# Shaping an antibody against a LysR family regulator

An arginine on a helix offers a binder both a charged tip to pair with and a long stem to lie against. It belongs to the target, a LysR family transcriptional regulator from Klebsiella pneumoniae.

Target sequence: MREELDFKSLRFFSALYRLGNVSPAADALDISQPTGSLLLKKLRDHFADPLFVRVGQRMIPTPRADAIAPHHLDSSPACR

Starting antibody Fv: VH: QVQLVQSGAEVKKPGASVKVSCKASGYTNTNYIIHWVRQAPGQGLEWMGRIIFYDGNTKYAPRLQDRVTMTRDTSTSTVYMELSSLRSEDTAVYYCASSEGDPDYWGQGTTVTVSS VL: DVVMTQSPLSLPVTLGQPASISCKSSQSLDDGEGDTELNWFQQRPGQSPRRLIYQASSRAPGVPDRFSGSGSGTDFTLKISRVEAEDVGVYYCLQSLETPYLFGQGTRLEIK

All structures and binding effects here are computed, not measured. Numbering runs sequentially along each chain.

## Heavy-chain p.Asn31Asp

Is heavy-chain p.Asn31Asp an upgrade? No, it is a large predicted downgrade.

In CDR-H1, Asn31 rests against target Arg18 and hydrogen-bonds to it. Aspartate might seem a natural partner for arginine, but the variant has no reliable pose to explain the loss.

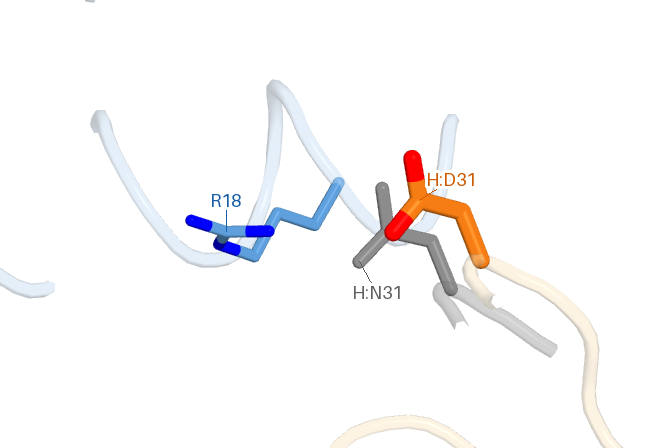
Heavy-chain p.Asn31Asp beside target Arg18, with the old side chain gray, the new one orange and the target blue. Only one of the repeated predictions is pictured each time, with dashes for its possible hydrogen bonds; some don't hold up in repeat predictions, and the text doesn't count them.

## Heavy-chain p.Asn31Arg + p.Tyr54Leu + light-chain p.Leu97Met

Does this variant lose or gain affinity? It loses a great deal of predicted affinity.

Heavy-chain Asn31 and Tyr54 originally meet target Arg18, while light-chain Leu97 touches target Gln33. The new arginine may repel Arg18, but the pose is uncertain and no mutation can be blamed alone.

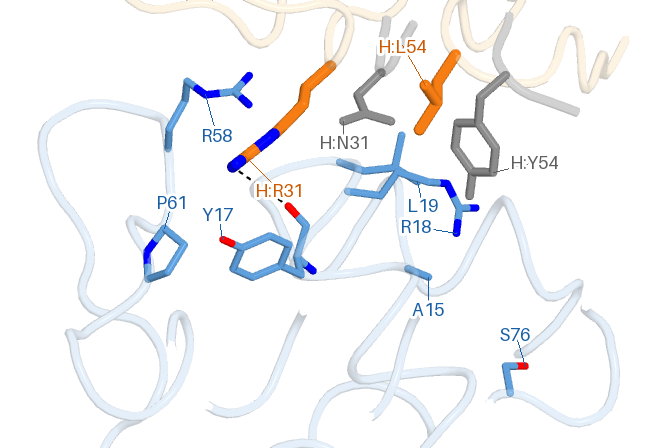
Heavy-chain p.Asn31Arg + p.Tyr54Leu near target Arg18 and Leu19.

## Heavy-chain p.Asn31Phe + p.Arg50Trp + light-chain p.Gln55Glu

How do these mutations change binding? They erode predicted binding severely.

They remove the heavy-chain groups that hydrogen-bond to target Arg18 and form a salt bridge with target Asp27. Light-chain glutamate might suit target Arg54, which Gln55 touches, but no dependable pose supports that.

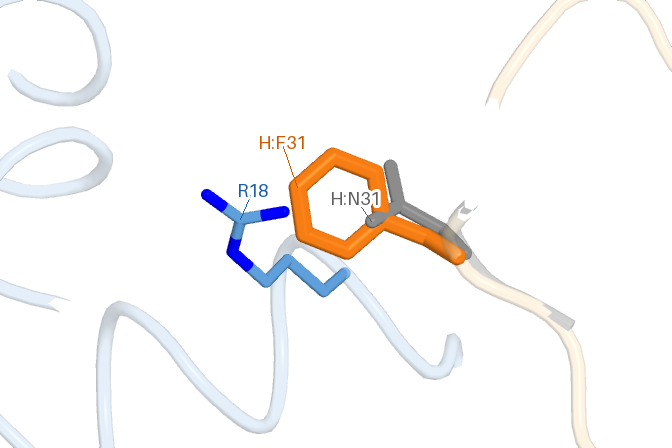
Heavy-chain p.Asn31Phe by target Arg18, overlaid on the earlier pose.

## Light-chain p.Tyr101Lys

Would light-chain p.Tyr101Lys make a stronger or weaker candidate? Weaker, the prediction suggests.

Tyr101 in CDR-L3 only grazes target Asp27. Lysine could in principle pair with that acid, yet the variant finds no clear placement, leaving the loss unexplained.

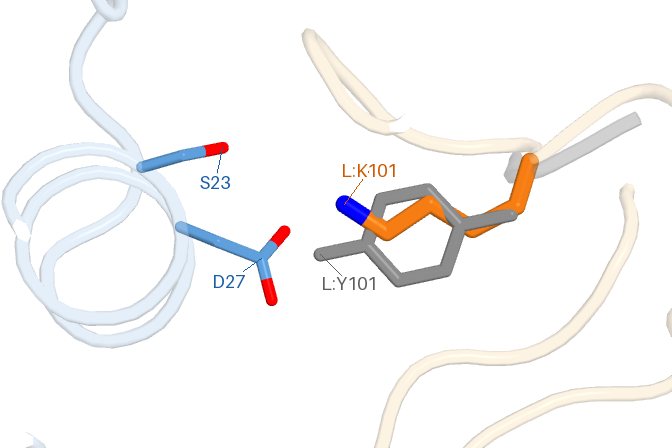
Light-chain p.Tyr101Lys with target Ser23 and Asp27.

## Heavy-chain p.Asn31Asp + light-chain p.Tyr54Gln + p.Tyr101Arg

Is this combination likely to strengthen binding? No, it is predicted to weaken it greatly.

The light chain gives up rings lying against target Gly56 and Gln57 and brushing Asp27, and no firm pose emerges. The heavy-chain mutation, already costly alone, may be explanation enough.

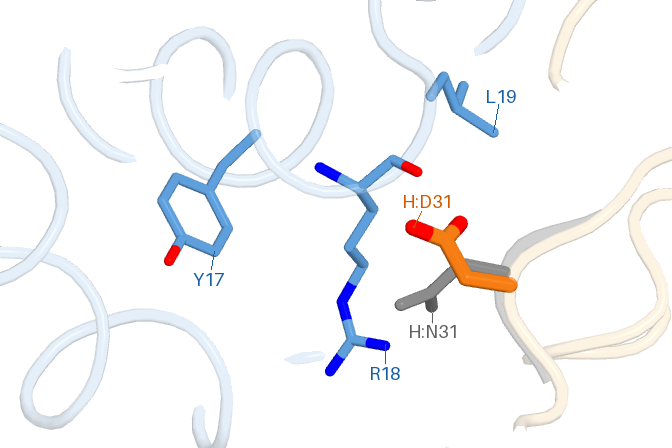
Heavy-chain p.Asn31Asp on the earlier pose, with target Tyr17, Arg18 and Leu19.

## Heavy-chain p.Tyr54Ser

Heavy-chain p.Tyr54Ser makes a better binder: agree or disagree? Disagree; it is predicted to bind worse.

In CDR-H2, serine trades the ring's packing against target Arg18 for a hydrogen bond, while heavy-chain Asn31 loses its own bond to that arginine. Broad contact seems more valuable here than a small polar group.

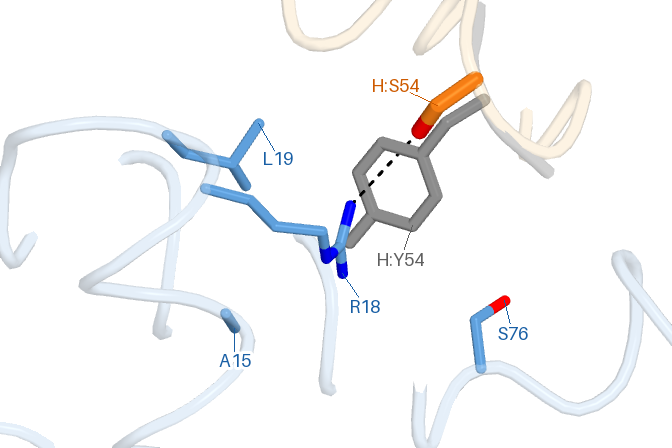
Heavy-chain p.Tyr54Ser near target Arg18 and Leu19.

## Heavy-chain p.Asn57Ile

Is heavy-chain p.Asn57Ile an upgrade? No, the prediction is a steep downgrade.

Asn57 in CDR-H2 scarcely reaches target Ala28, and the isoleucine variant cannot be placed reliably. So faint a contact does not explain the drop.

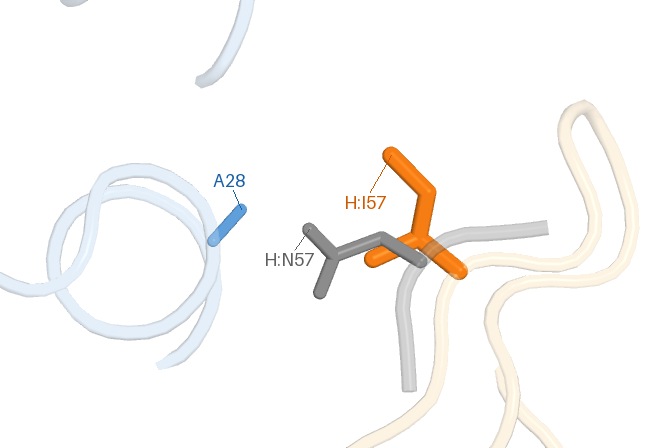
Heavy-chain p.Asn57Ile beside target Ala28.

## Light-chain p.Glu37Lys

Does light-chain p.Glu37Lys lose or gain affinity? It gains predicted affinity and enters the working design.

Glu37 in CDR-L1 skims target Ser23, and lysine likewise only skims Ser23 and Asn21. Elsewhere, light-chain Glu33 gains packing against target Leu40 and Met59. Light-chain Gln55 gains a hydrogen bond to the backbone of target Gly56, which light-chain Tyr54 stops leaning on. The charge reversal may therefore help indirectly, by resettling its neighbours.

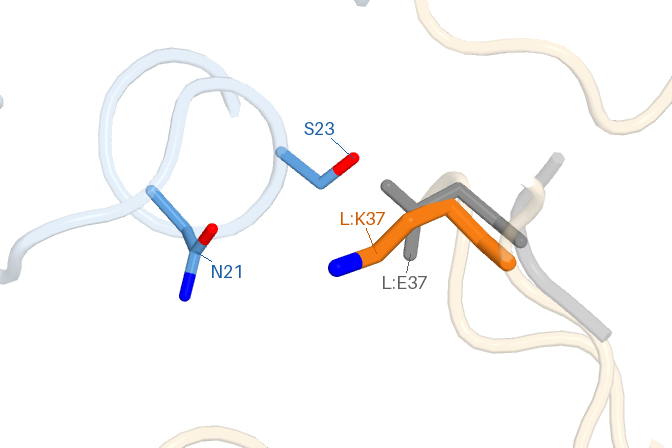
Light-chain p.Glu37Lys with target Asn21 and Ser23.

## Heavy-chain p.Thr30Met + p.Arg50Ala + light-chain p.Tyr54Val

What does this step do to binding? It sharply erodes predicted binding relative to the new working design.

Heavy-chain Thr30 hardly meets target Pro77, but heavy-chain Arg50 pairs with target Asp27 and light-chain Tyr54 lies against target Gln57. Losing the charge or the ring could matter, though the variant's pose is unresolved.

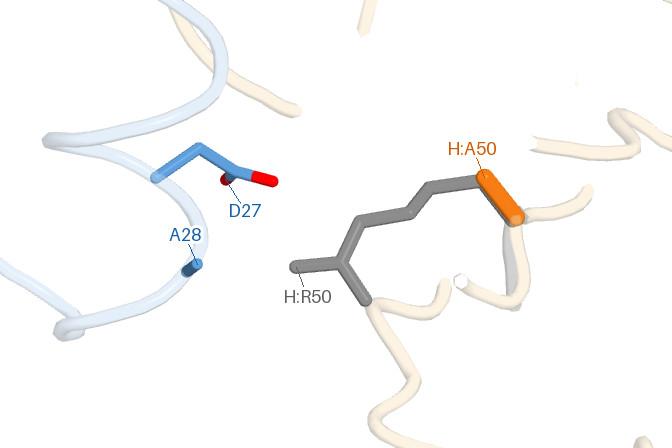
Heavy-chain p.Arg50Ala on the earlier pose, with target Asp27 and Ala28.

## Light-chain p.Asp31Ser

Would light-chain p.Asp31Ser give a stronger or weaker binder? Weaker, as modelled.

Asp31 in CDR-L1 forms a salt bridge with target Arg54 and backbone hydrogen bonds to target Gln33 and Ser37. Serine keeps only the Gln33 bond, and light-chain Glu33 slips off target Leu40. The acid may help position the loop.

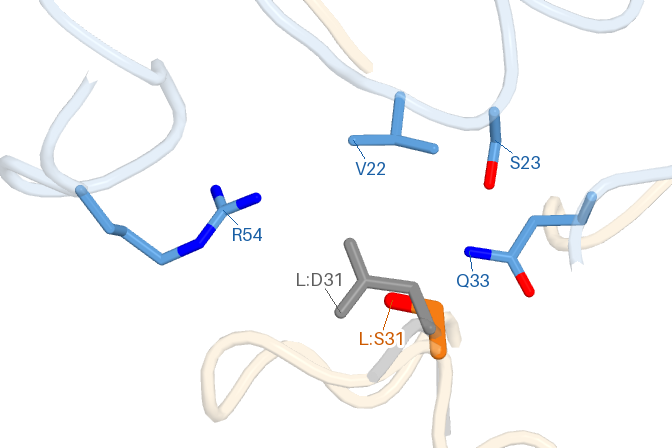
Light-chain p.Asp31Ser near target Gln33 and Arg54.

## Heavy-chain p.Asn29Ser + p.Tyr32Ala + p.Ile33Val

Are these mutations likely to strengthen binding? No, much weaker binding is expected.

In CDR-H1, Asn29 touches target Ser75 and Ile33 touches target Leu19, while Tyr32 has no consistent partner. Smaller side chains might loosen the packing or the loop itself, but there is no trustworthy pose to check.

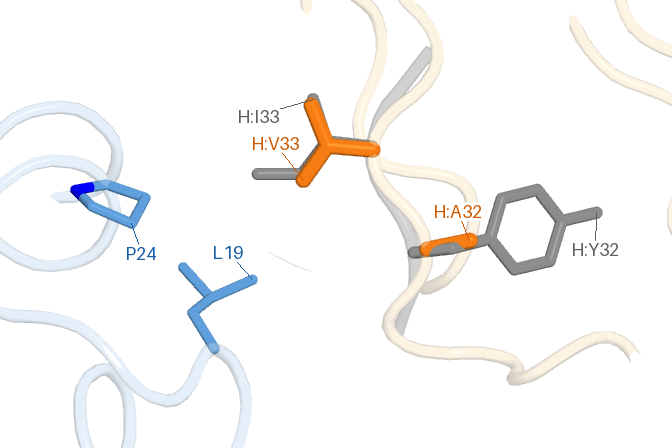
Heavy-chain p.Tyr32Ala + p.Ile33Val with target Leu19 and Pro24.

## Light-chain p.Asp31Ser + p.Glu33Tyr + p.Leu97Arg

This variant beats the working design: agree or disagree? Disagree; its predicted binding is far worse.

Besides repeating the unfavorable serine, it removes Glu33's salt bridge to target Arg44 and replaces the leucine lying against target Gln33. The pose is uncertain, and the added effects cannot be separated.

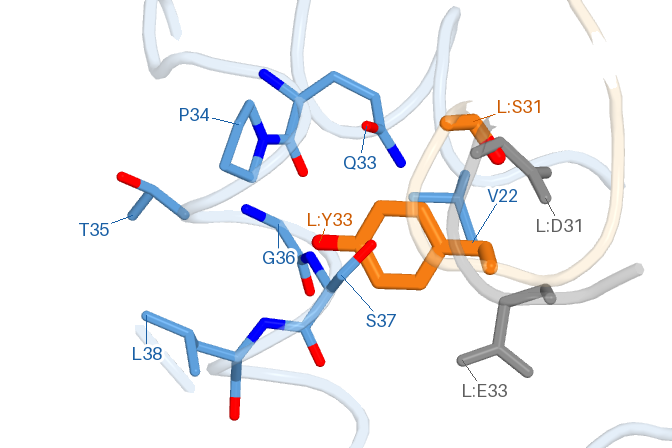
Light-chain p.Asp31Ser + p.Glu33Tyr on the earlier pose, near target Val22, Gln33 and Ser37.

## Heavy-chain p.Ile33Met + p.Asn57Trp + light-chain p.Thr99Ile

Is this step an upgrade? No, it is a major computed downgrade.

Isoleucine lacks the hydroxyl of light-chain Thr99, which hydrogen-bonds to target Asp27. The heavy-chain mutations also change the shapes facing target Leu19 and Ala28. Any could contribute, and no settled pose emerges.

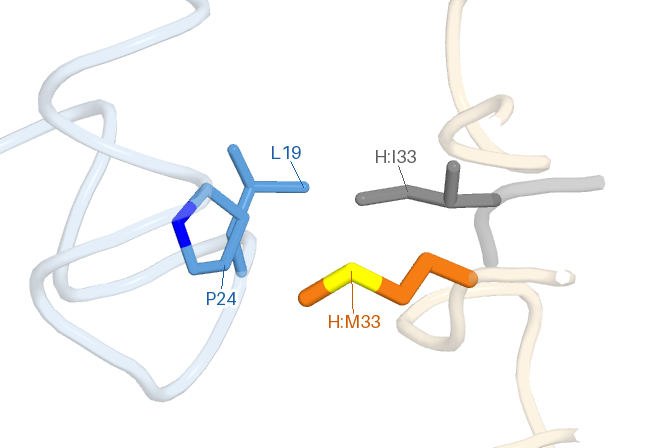
Heavy-chain p.Ile33Met beside target Leu19 and Pro24.

## Heavy-chain p.Thr30Asp + p.Tyr54Phe + p.Glu100Gln

Does this combination lose or gain affinity? It gains predicted affinity and becomes the working design.

Position 30 exchanges a glancing contact with target Pro77 for a salt bridge to target Arg18. Phe54 gives up the hydrogen bond that tyrosine by now makes to Arg18, but packs against both Arg18 and target Leu19. In CDR-H3, where glutamate grazes target Gln57, Gln100 makes a backbone hydrogen bond to target Arg58. Charge pairing and nonpolar contact may both help, though no mutation is tested alone.

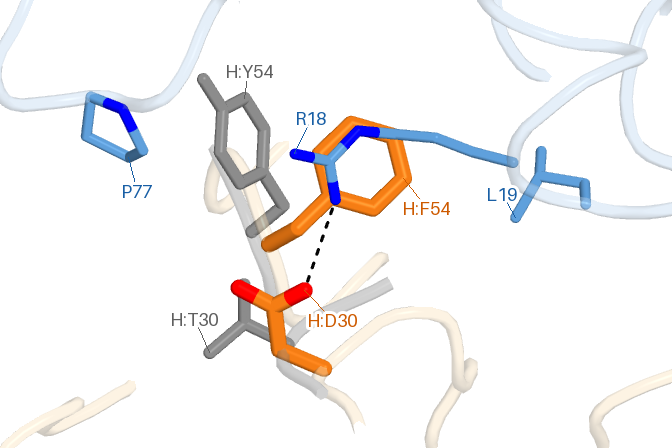
Heavy-chain p.Thr30Asp + p.Tyr54Phe with target Arg18, Leu19 and Pro77.

## Heavy-chain p.Arg50Ile + p.Gln100Arg + light-chain p.Leu97Phe

How does this step change binding? It erodes modelled binding badly.

Heavy-chain Ile50 touches target Asp27 without the former salt bridge, and heavy-chain Arg100 brings like charge close to target Arg58. Light-chain Phe97 preserves leucine's contacts, but light-chain Thr99 loses hold of Asp27. New hydrogen bonds elsewhere, to target Asp27 and Ala28, apparently cannot offset the poorer charge match.

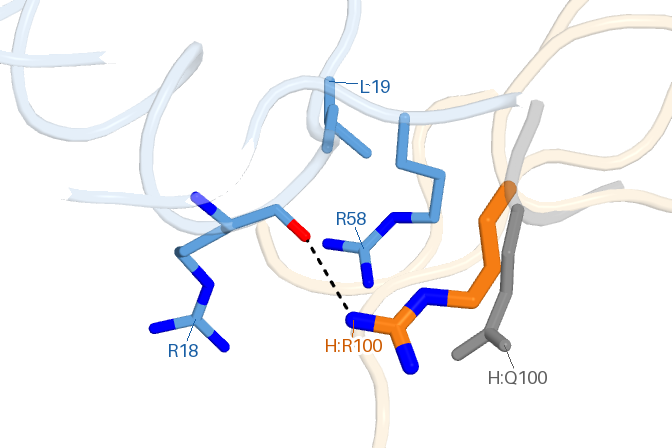
Heavy-chain p.Gln100Arg with target Arg18, Leu19 and Arg58.

## Heavy-chain p.Phe54Gln

Would heavy-chain p.Phe54Gln make a stronger or weaker candidate? Weaker, by prediction.

Glutamine touches and hydrogen-bonds to target Arg18 but leaves target Leu19, while heavy-chain Asp30 and Asn31 lose their bonds to Arg18. As with serine, a polar replacement for the ring seems to displace the arginine's other partners.

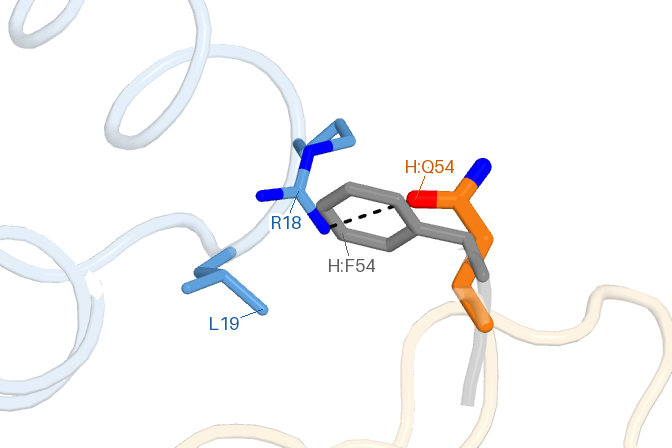
Heavy-chain p.Phe54Gln beside target Arg18 and Leu19.

## What this target wants

The best design carries light-chain p.Glu37Lys + heavy-chain p.Thr30Asp + p.Tyr54Phe + p.Glu100Gln. It is predicted to bind far better than the start, with moderate confidence in its interface.

Final sequence: VH: QVQLVQSGAEVKKPGASVKVSCKASGYTNDNYIIHWVRQAPGQGLEWMGRIIFFDGNTKYAPRLQDRVTMTRDTSTSTVYMELSSLRSEDTAVYYCASSQGDPDYWGQGTTVTVSS VL: DVVMTQSPLSLPVTLGQPASISCKSSQSLDDGEGDTKLNWFQQRPGQSPRRLIYQASSRAPGVPDRFSGSGSGTDFTLKISRVEAEDVGVYYCLQSLETPYLFGQGTRLEIK

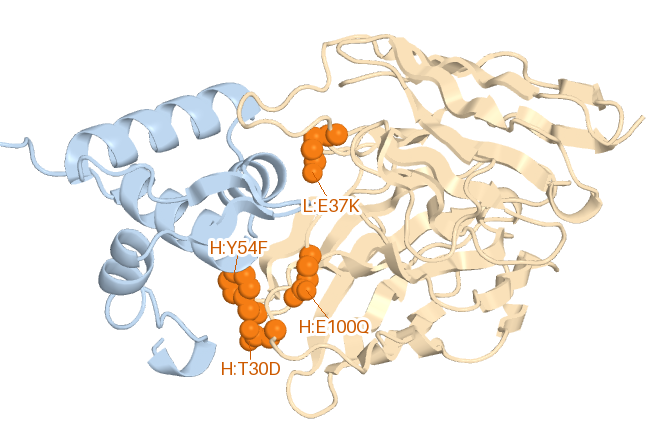
The final complex, with the target pale blue, the binder pale orange and mutated side chains as orange spheres.

On the heavy chain, the predictions favor surrounding target Arg18 with an acid at 30, asparagine at 31 and an aromatic ring at 54. Nonpolar Ile33 and Ile52 cover target Leu19, while positive Arg50 and Lys59 pair with target Asp27.

On the light chain, they favor lysine at 37, acids at 31 and 33 near target Arg54 and Arg44, and a hydroxyl at 99 for target Asp27.

They disfavor serine or glutamine at heavy-chain 54, and combinations that strip salt bridges or put positive charge beside target arginines. Even the marginal contacts heavy-chain Asn57 and light-chain Tyr101 appear best kept.